Antibody variants against a peptidase M15A domain protein

The target was the Peptidase M15A C-terminal domain-containing protein from Actinomycetes: MTGLRSSALAAVFVAALGLPPAATAPASAAVPVTYTHAQAAKEFRAHGVSWTSSGHCDNRDDSRCTSFTGIRRTTVSGVIALKRTSHCAVTVTAGTEKGHSRTGKYRHDNGYKVDLHVTNCLDPYIRKHFRSAGTRGDGAKLYKSANGNVYAYEKPKKGALHWDVTYYNGSA

The starting antibody Fv, numbered sequentially along each chain: VH: QITLKESGPTLVKPTQTLTLTCTVSGFSLTDYGVHWIRQPPGKALEWLGVIRDSDDINYNAAFMSRLTITKDNSKNQVVLTMNNMDPVDTATYYCARFVIEGMKLDYWGQGTLVTVSS VL: DIQMTQSPSSLSASVGDRVTITCKASQDVEHRVAWYQQKPGKAPKLLIYDASIRQTGVPDRFSGSGYGTDFTFTISSLQPEDIATYFCQQLLLQPFTFGQGTKLEIK

This is the structural model for those sequences.
């Protein structure tokens, strides 16, 4: 029984699409590799993960939106695992929407990365429980979880401080 | 046209302080970072540090006790200061423009050879 | 610090030959590798960034590949003007370390 804890300020949600599930798929093909926005949003709500966007939207083609369209199941699981183990508020501020780097193997647009709010709860949790892994080329401090996921503390010139997180494997 | 040019003394005595100026043209220091790199004669390039468009600075830990990088956006200048020079610091010193997209050093100055000897 | 080890240290080839230079990182650097050409008395010139992306204005005979720790730089058909020393550099983690270089000569 997974209860969603009530939140007074829920993130903006898109109305659910009432698409029927595929009938009688083989059992081995039943688990999706990627989600629609609505599917990922449902998983996040069920586990108390919030999200926000500067444009108050979820359109993947708008860089001001926070979209989960095409996000990997393992990425969603990783965020939920972080919520569960940290006992912190977790708010996603970027997903698969355009406007992020399109180079490298593991990106926002192919569903491996999310951005998370920096909070007084999450920051000490990450720094205490994950291994310091150096300073990236743009100055971001890196932390690596035991399972190899990478938490980058990004301070962009424009925009808010955030954790840019790469999830490889469904763990925190 | 994008250019960077290093200027300063070519001969420095041991223990003295080296000051080099990188003068840039064709781009703004408020939009791009500048790295300092050196190459001892016949040896590999060594990264010294960066000053970013945001004014954030990082130094190579091997040199950070002796390095200061500053900039003046209005003069298009980035300044490297290196204290307590030693003959092993003899090298060609370069400044280069950093582009965060691609994490690349796309334009380099011609370099200036600094010789440290008595 | 991440070590970048190039192979070979020197190479002699004929015009028209395919030339391959490798670079191995001491730890995972993802795709964050650049390749440079340096002619005697000159600054390095950026050829390849992000392991495989050609910088603007670089001839298409130059290419790169790799991810993680093993990287390859290729000149598909060597030209006389390609005599130079070639370097790799990792740009994932500070300090941004360079390979020791490969001196390329024409037979």
């Amino acid at each position: 029984m997974t209860g969603l804890r009530s939140s007074a300020l829920a993130a903006v949600f898109v109305a659910a699409l009432g698409l029927p599930p595929a009938a009688t798929a083989p059992a081995s093909a039943a688990v999706p590799v990627t989600y629609t926005h609505a599917q990922a949003a449902k998983e996040f709500r069920a586990h108390g993960v919030s999200w926000t966007s500067s444009g108050h939207c979820d359109n993947r083609d708008d860089s001001r939106c926070t979209s989960f369209t095409g996000i990997r199941r393992t990425t969603v699981s990783g965020v939920i695992a972080l919520k569960r183990t940290s006992h912190c508020a977790v708010t996603v501020t970027a997903g698969t929407e355009k406007g992020h780097s399109r180079t490298g193997k593991y990106r926002h647009d192919n569903g491996y990365k999310v951005d998370l709010h920096v909070t007084n709860c999450l920051d000490p949790y990450i720094r205490k429980h994950f291994r310091s892994a150096g300073t990236r080329g743009d100055g971001a401090k890196l932390y690596k979880s035991a399972n190899g996921n990478v938490y980058a503390y990004e301070k962009p010139k424009k925009g808010a401080l955030h954790w840019d997180v790469t999830y490889y494997n469904g763990s925190a | 046209q994008i250019t960077l040019k290093e200027s300063g003394p070519t001969l420095v005595k041991p223990t003295q302080t080296l000051t080099l100026t990188c003068t840039v043209s064709g781009f703004s220091l408020t939009d791009y970072g500048v790295h300092w790199i050196r190459q001892p004669p016949g040896k590999a390039l060594e990264w010294l540090g960066v000053i970013r468009d945001s004014d954030d600075i990082n130094y190579n830990a091997a040199f950070m006790s002796r390095l200061t990088i500053t900039k003046d956006n209005s003069k298009n200048q980035v300044v490297l200061t290196m204290n307590n020079m030693d003959p092993v610091d003899t090298a060609t010193y370069y400044c280069a423009r950093f582009v965060i997209e691609g994490m690349k050093l796309d334009y380099w100055g011609q370099g200036t050879l600094v010789t440290v000897s008595s | 610090d991440i070590q970048m080890t190039q192979s070979p240290s020197s190479l002699s080839a004929s015009v028209g030959d395919r030339v391959t230079i490798t670079c191995k990182a001491s730890q995972d650097v993802e795709h964050r590798v650049a390749w440079y050409q340096q002619k005697p008395g000159k600054a390095p010139k950026l050829l390849i960034y992000d392991a495989s992306i050609r910088q603007t204005g670089v001839p298409d005979r130059f290419s790169g590949s790799g991810y993680g720790t093993d990287f390859t730089f290729t000149i598909s058909s060597l030209q006389p003007e390609d005599i130079a020393t070639y370097f790799c550099q990792q740009l994932l983690l500070q300090p941004f370390t360079f390979g020791q270089g490969t001196k390329l000569e024409i037979k």

All structures and binding outcomes here were computed, and none was measured.

Variant 1. Heavy-chain D56G and F98I were combined with light-chain E30Y. F98 had rested against target G137, while D56 and E30 grazed target K155 and Y168, respectively. Relative to the starting design, the first reference, the mutations greatly weakened the predicted association. No reliable pose emerged, but losing the ring beside G137 may have contributed.

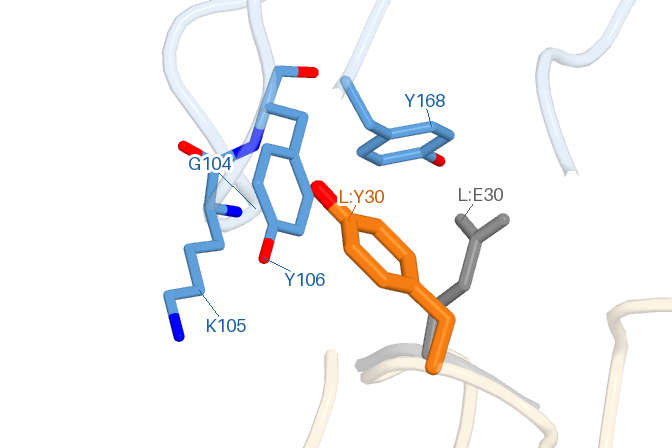
Light-chain E30Y overlaid on the reference pose near target K105 and Y168, with the old side chain gray, the new orange and the target blue. The close-ups each come from a single predicted structure, whose polar contacts are dashed; a bond that most other predictions lack is treated as absent in the text.

Variant 2. Heavy-chain D56Y and M103Q accompanied light-chain Q94S. D56 had brushed target K155, M103 had covered target G137 and D138, and Q94 had hydrogen-bonded to the backbone of target T135 and R136. This binder was predicted to bind far more loosely than the reference. Its placement was uncertain; polar glutamine may have covered G137 less well than methionine.

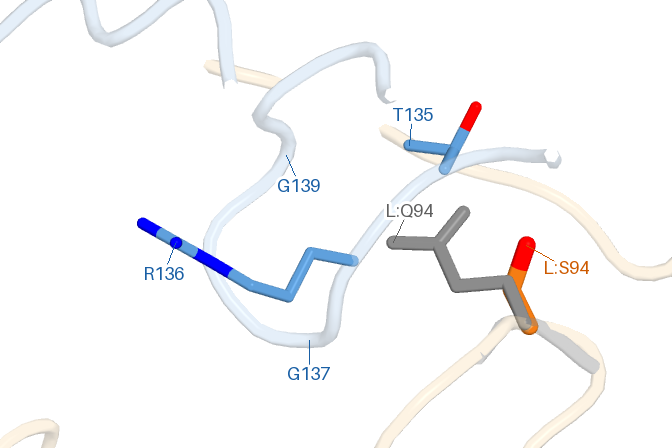
Light-chain Q94S on the reference pose, beside target T135 and R136.

Variant 3. Heavy-chain D53Y and D56E replaced aspartates that scarcely reached target K157 and K155, respectively. In the model, the pair seemed to favor complex formation, and the variant became the reference. Y53 lay against K157 and hydrogen-bonded to the backbone of both lysines, while E56 formed salt bridges with target K141 and K155. Longer side chains probably reached this lysine-rich patch more easily.

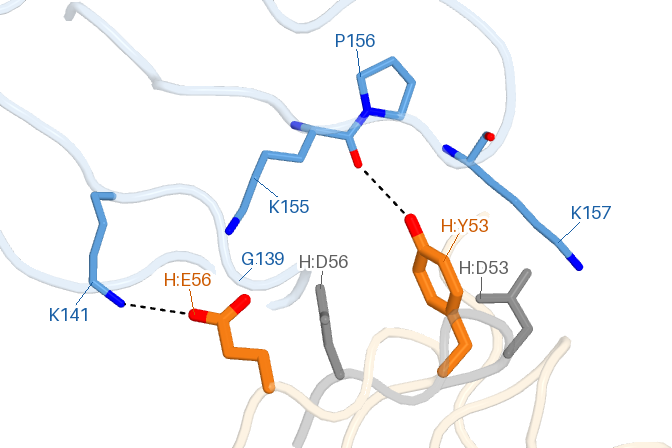
Heavy-chain D53Y and D56E with target K141, K155 and K157.

Variant 4. Heavy-chain F98A came with light-chain D50G and I53Y. F98 had contacted target G137 and D138; the other two skimmed target T103. The mutant was expected to bind far less avidly than the reference. No dependable structure resulted, though alanine may have left a gap where the ring had been.

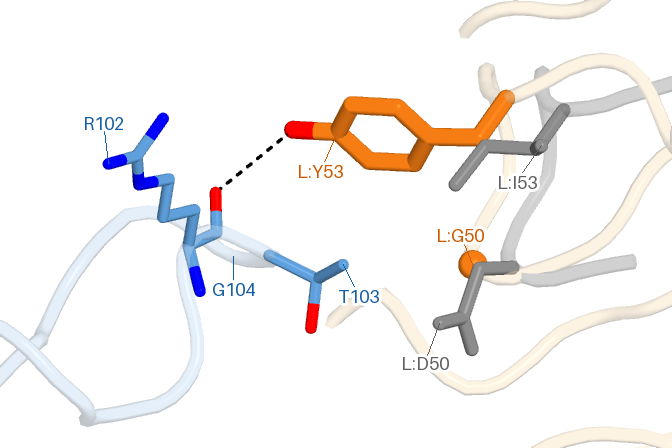
Light-chain I53Y and D50G near target R102, T103 and G104.

Variant 5. Light-chain I53L, L93W and F96I altered residues that, respectively, grazed target T103, met G134, and covered R136 and G137. According to the prediction, they made the binder much worse at holding the target. L53 met T103 and W93 spread over target A133, G134 and L142, but I96 lost steady contact and heavy-chain F98 left G137. Added peripheral packing apparently could not compensate, though no single cause was isolated.

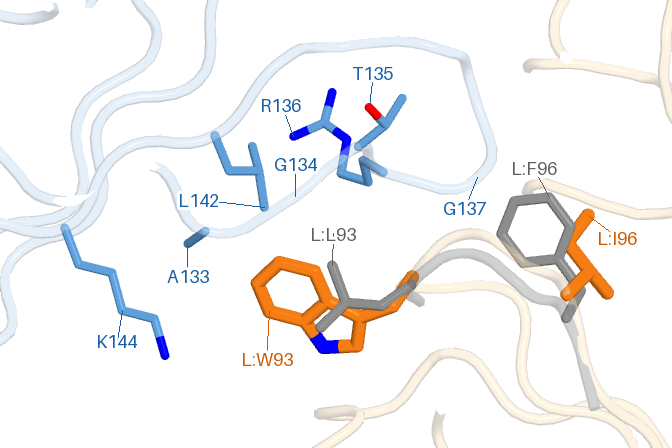
Light-chain L93W and F96I with target A133 through G137 and L142.

Variant 6. Heavy-chain T30N changed a residue without lasting contact, and light-chain R32L one that brushed target T103. For this binder, the pair was computed to be roughly binding-neutral. N30 remained unengaged, and L32 settled against target R136. Light-chain L92 lost its backbone hydrogen bond to target G137, possibly offsetting the new packing.

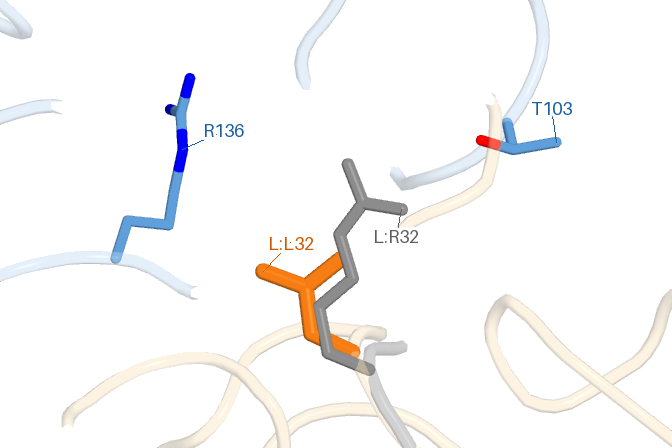
Light-chain R32L with target T103 and R136.

Variant 7. Heavy-chain F98Y was paired with light-chain Q94N. F98 had covered target G137 and D138, and Q94 had both packed against target T135 and bonded to its backbone. Relative to the reference, the pair sharply weakened the modelled association. Y98 gained a hydrogen bond to the G137 backbone but left D138, while the shorter N94 kept only its backbone bond. The lost packing probably outweighed the added bond.

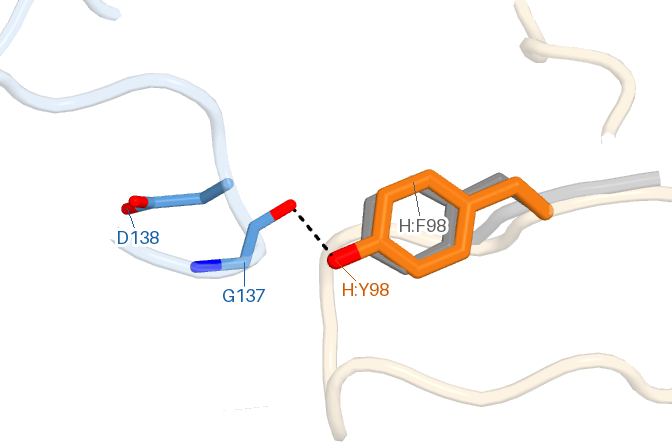
Heavy-chain F98Y beside target G137 and D138.

Variant 8. Heavy-chain R52K and light-chain R32K both preserved charge. R52 had hydrogen-bonded to the target G137 backbone and leaned on D138 and G139; R32 had grazed target T103. The variant was predicted to bind much more loosely. K52 bonded to the D138 backbone instead, and K32 disengaged. Heavy-chain F98 lost its packing and heavy-chain Y53 its bond to target K155, suggesting a costly shift of the interface.

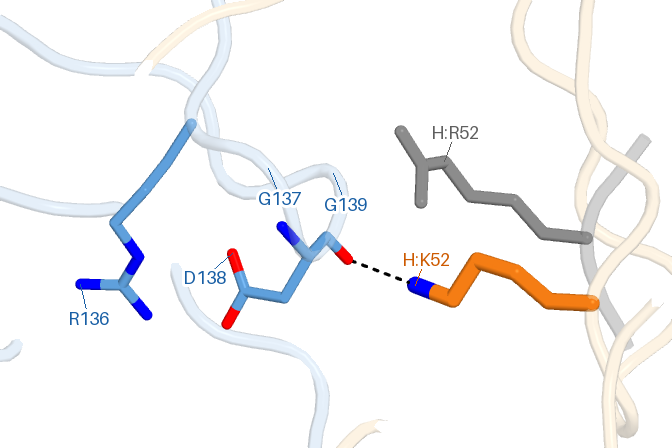
Heavy-chain R52K with target G137, D138 and G139.

Variant 9. Heavy-chain R52D joined light-chain H31G and L92I. R52 had held target G137 through G139, H31 target T103 and G104, and L92 target R136 and G137. The mutations seemed to leave predicted complex formation about unaffected, and the reference stayed. D52 and G31 made no steady contact, while I92 kept the G137 backbone bond. New contacts may have compensated, including heavy-chain N58 bonding to target K141 and heavy-chain I100 meeting target D138.

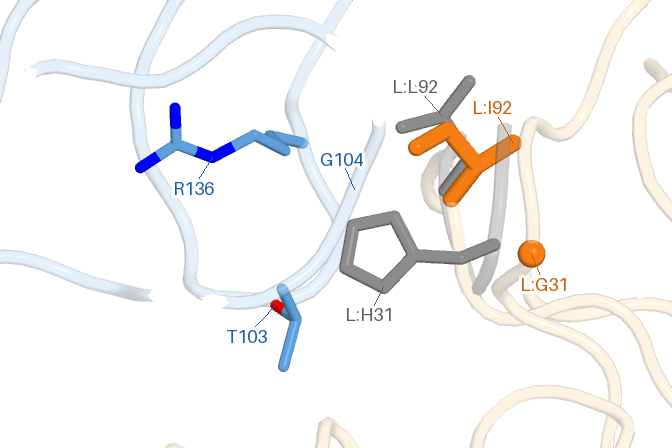
Light-chain L92I and H31G near target T103, G104 and R136.

Variant 10. Light-chain L91T and F96N replaced a backbone partner of target G137 and a ring lying on target R136 and G137. The mutant was expected to bind about as the reference did, and was not retained. Both new residues only skimmed G137, and heavy-chain F98 lost its packing there. The contacts did not explain this tolerance.

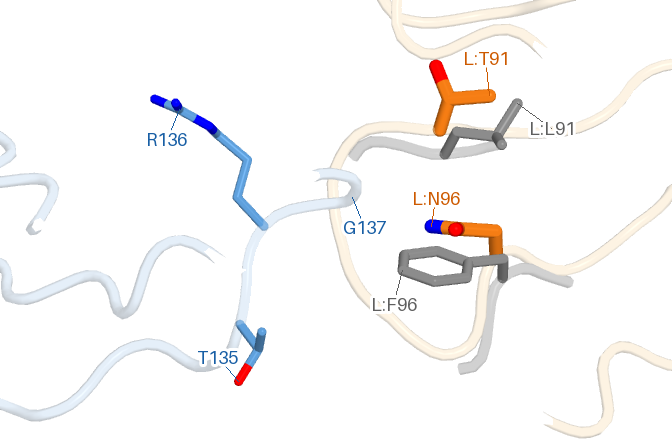
Light-chain F96N and L91T with target T135, R136 and G137.

Variant 11. Heavy-chain M103F was combined with light-chain R32L and L93V. M103 had covered target R136 through D138, R32 had grazed target T103, and L93 had met target G134. According to the prediction, the binder became better at holding the target, making it the new reference. F103 covered the same stretch, L32 reached R136, and V93 made only glancing contacts. A flat ring may have suited the exposed backbone around G137, although its effect was not isolated.

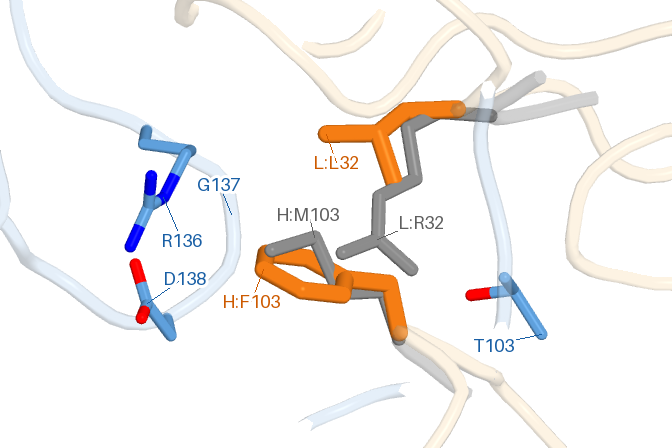
Heavy-chain M103F and light-chain R32L with target T103 and R136 through D138.

Variant 12. Heavy-chain R52K and F103N changed residues that together spanned target R136 through G139. For this binder, the pair was predicted to hinder binding severely. The complex could not be placed reliably. As in variant 2, a polar residue at heavy-chain 103 may have sacrificed packing, though the lysine could also have contributed.

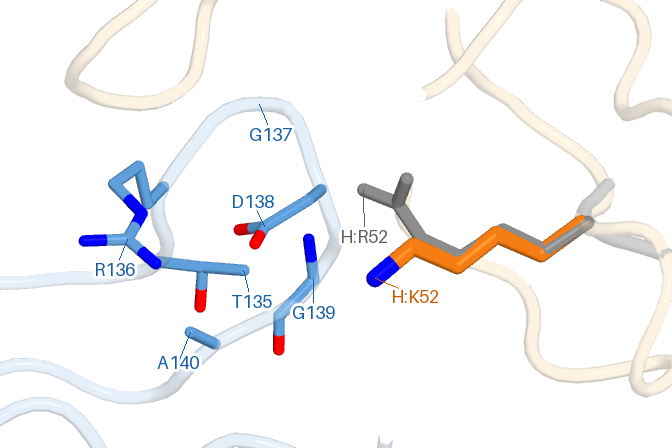
Heavy-chain R52K on the reference pose, near target G137 through G139.

Variant 13. Heavy-chain D31W and F98R accompanied light-chain H31Y. D31 had formed a salt bridge and backbone hydrogen bond with target K157, F98 had touched target G137, and H31 had bonded to target T103. Relative to the reference, the mutations greatly weakened the computed association. No trustworthy pose emerged. Removing an acid and adding arginine may have been unfavorable near so many target lysines.

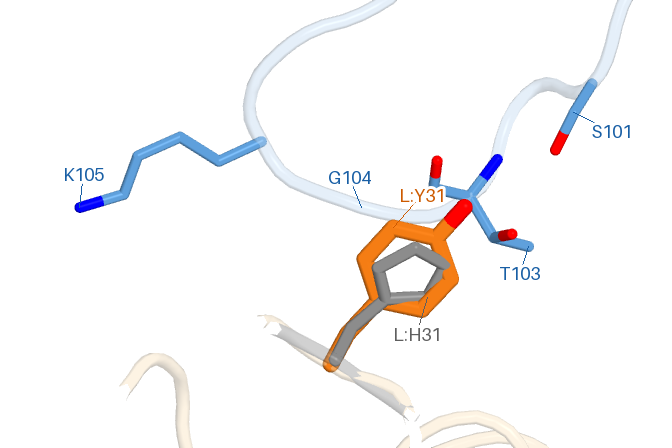
Light-chain H31Y on the reference pose, near target T103 and G104.

Variant 14. Heavy-chain Y53A and N58Y removed one tyrosine and introduced another. Y53 had lain along target K157 and bonded to its backbone, whereas N58 scarcely met target T135 and K141. The variant was predicted to bind far more loosely. Its geometry was unresolved, but alanine presumably could not replace the ring against K157.

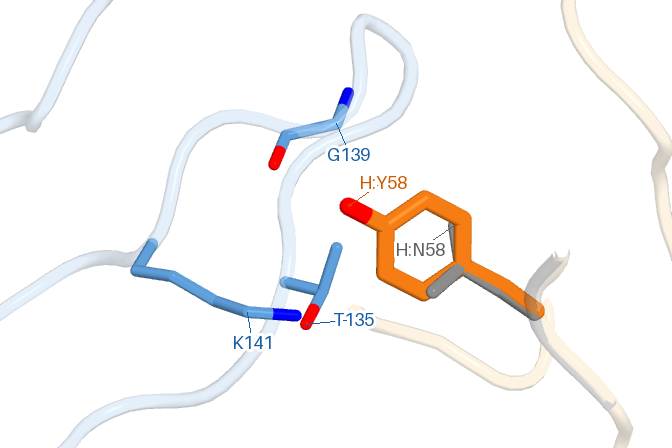
Heavy-chain N58Y on the reference pose, near target T135 and K141.

Variant 15. Heavy-chain E56T was paired with light-chain L91Y. In this reference, E56 only brushed target G139 and K141, and L91 shared a backbone hydrogen bond with target G137. The pair seemed to strongly disfavor complex formation in the model. Without a reliable pose, lost negative charge and crowding by tyrosine both remained possible causes.

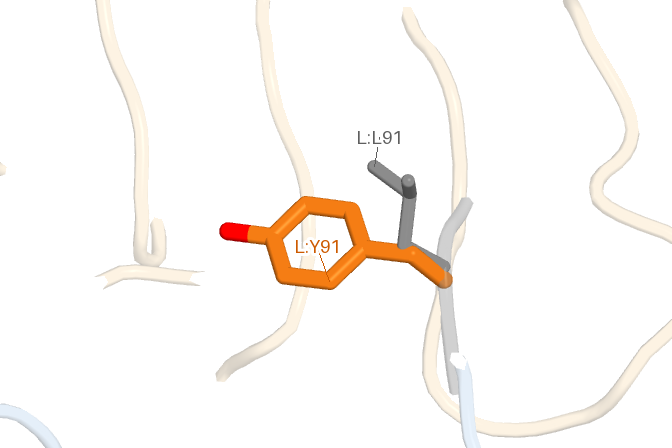
Light-chain L91Y, with no target residue close enough to draw.

Variant 16. Heavy-chain I100L came with light-chain H31D and L32Y. The old residues had contacted target D138, T103 with G104, and R136, respectively. The mutant was expected to bind much less avidly than the reference. L100 and Y32 kept their partners, while D31 bonded only to the G104 backbone. Because variant 9 had tolerated losing this histidine, lost contacts alone did not explain the decline.

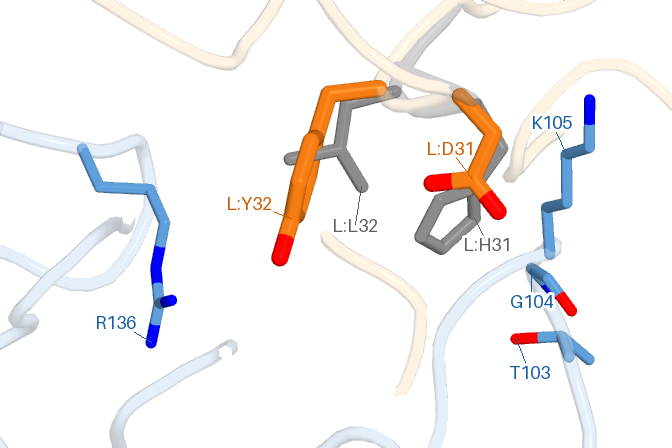
Light-chain H31D and L32Y with target T103, G104 and R136.

Variant 17. Light-chain L32R restored the original arginine, alongside light-chain Q94L. L32 had rested on target R136, and Q94 had held target T135 through packing and a backbone bond. According to the prediction, the pair made the binder better at holding the target, and both mutations were kept. R32 only grazed target T103, while L94 retained the T135 contacts and added target G137. Heavy-chain Y53 regained its bond to target K155, and light-chain L92 replaced L91 as a backbone partner of G137. Broader nonpolar packing by L94 plausibly contributed.

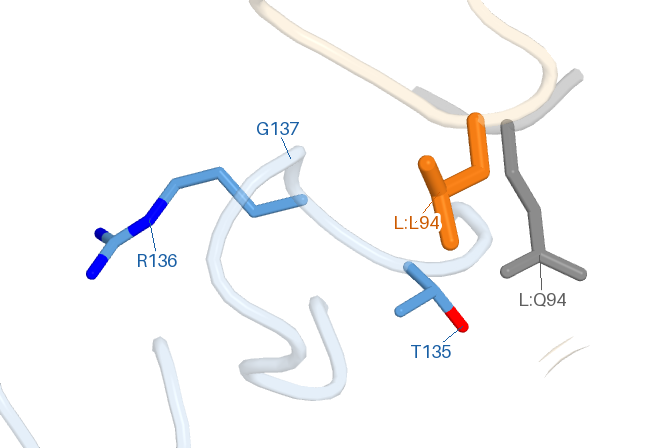
Light-chain Q94L beside target T135, R136 and G137.

Variant 17 was the best overall, with predicted binding far better than the start. It carried heavy-chain D53Y, D56E and M103F with light-chain L93V and Q94L.

Its sequence was: VH: QITLKESGPTLVKPTQTLTLTCTVSGFSLTDYGVHWIRQPPGKALEWLGVIRYSDEINYNAAFMSRLTITKDNSKNQVVLTMNNMDPVDTATYYCARFVIEGFKLDYWGQGTLVTVSS VL: DIQMTQSPSSLSASVGDRVTITCKASQDVEHRVAWYQQKPGKAPKLLIYDASIRQTGVPDRFSGSGYGTDFTFTISSLQPEDIATYFCQQLLVLPFTFGQGTKLEIK

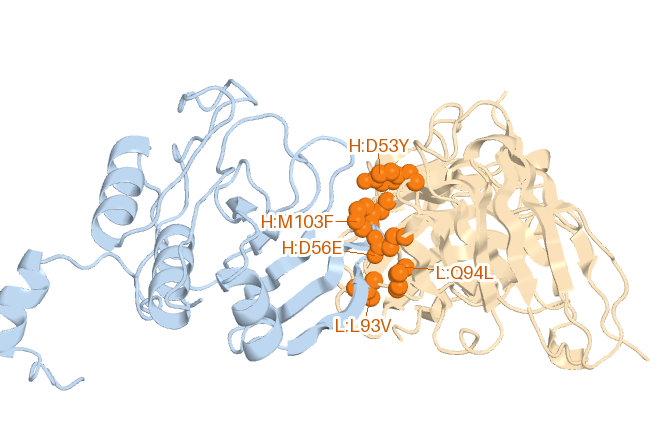
The whole final complex, with the target pale blue, the binder pale orange and side chains differing from the start as orange spheres.

The predictions favored nonpolar cover over target T135 through G139, where G137 has no side chain to shield its backbone. Phenylalanines at heavy-chain 98 and 103 and leucine at light-chain 94 supplied it, supported by heavy-chain I100 and backbone hydrogen bonds from light-chain 92 and 94. At target K141, K155 and K157, they favored a tyrosine at heavy-chain 53 and acids at heavy-chain 31 and 56.

Mutations were always tested in groups, so individual effects remained inferences. Even so, the predictions argued against replacing heavy-chain F98, placing polar residues at heavy-chain 103, or using short polar ones at light-chain 94. Heavy-chain R52 and light-chain H31, L91 and F96 were replaceable in some combinations, but heavy-chain R52K and light-chain H31Y, H31D, L91Y and F96I appeared only in variants with much weaker predicted binding.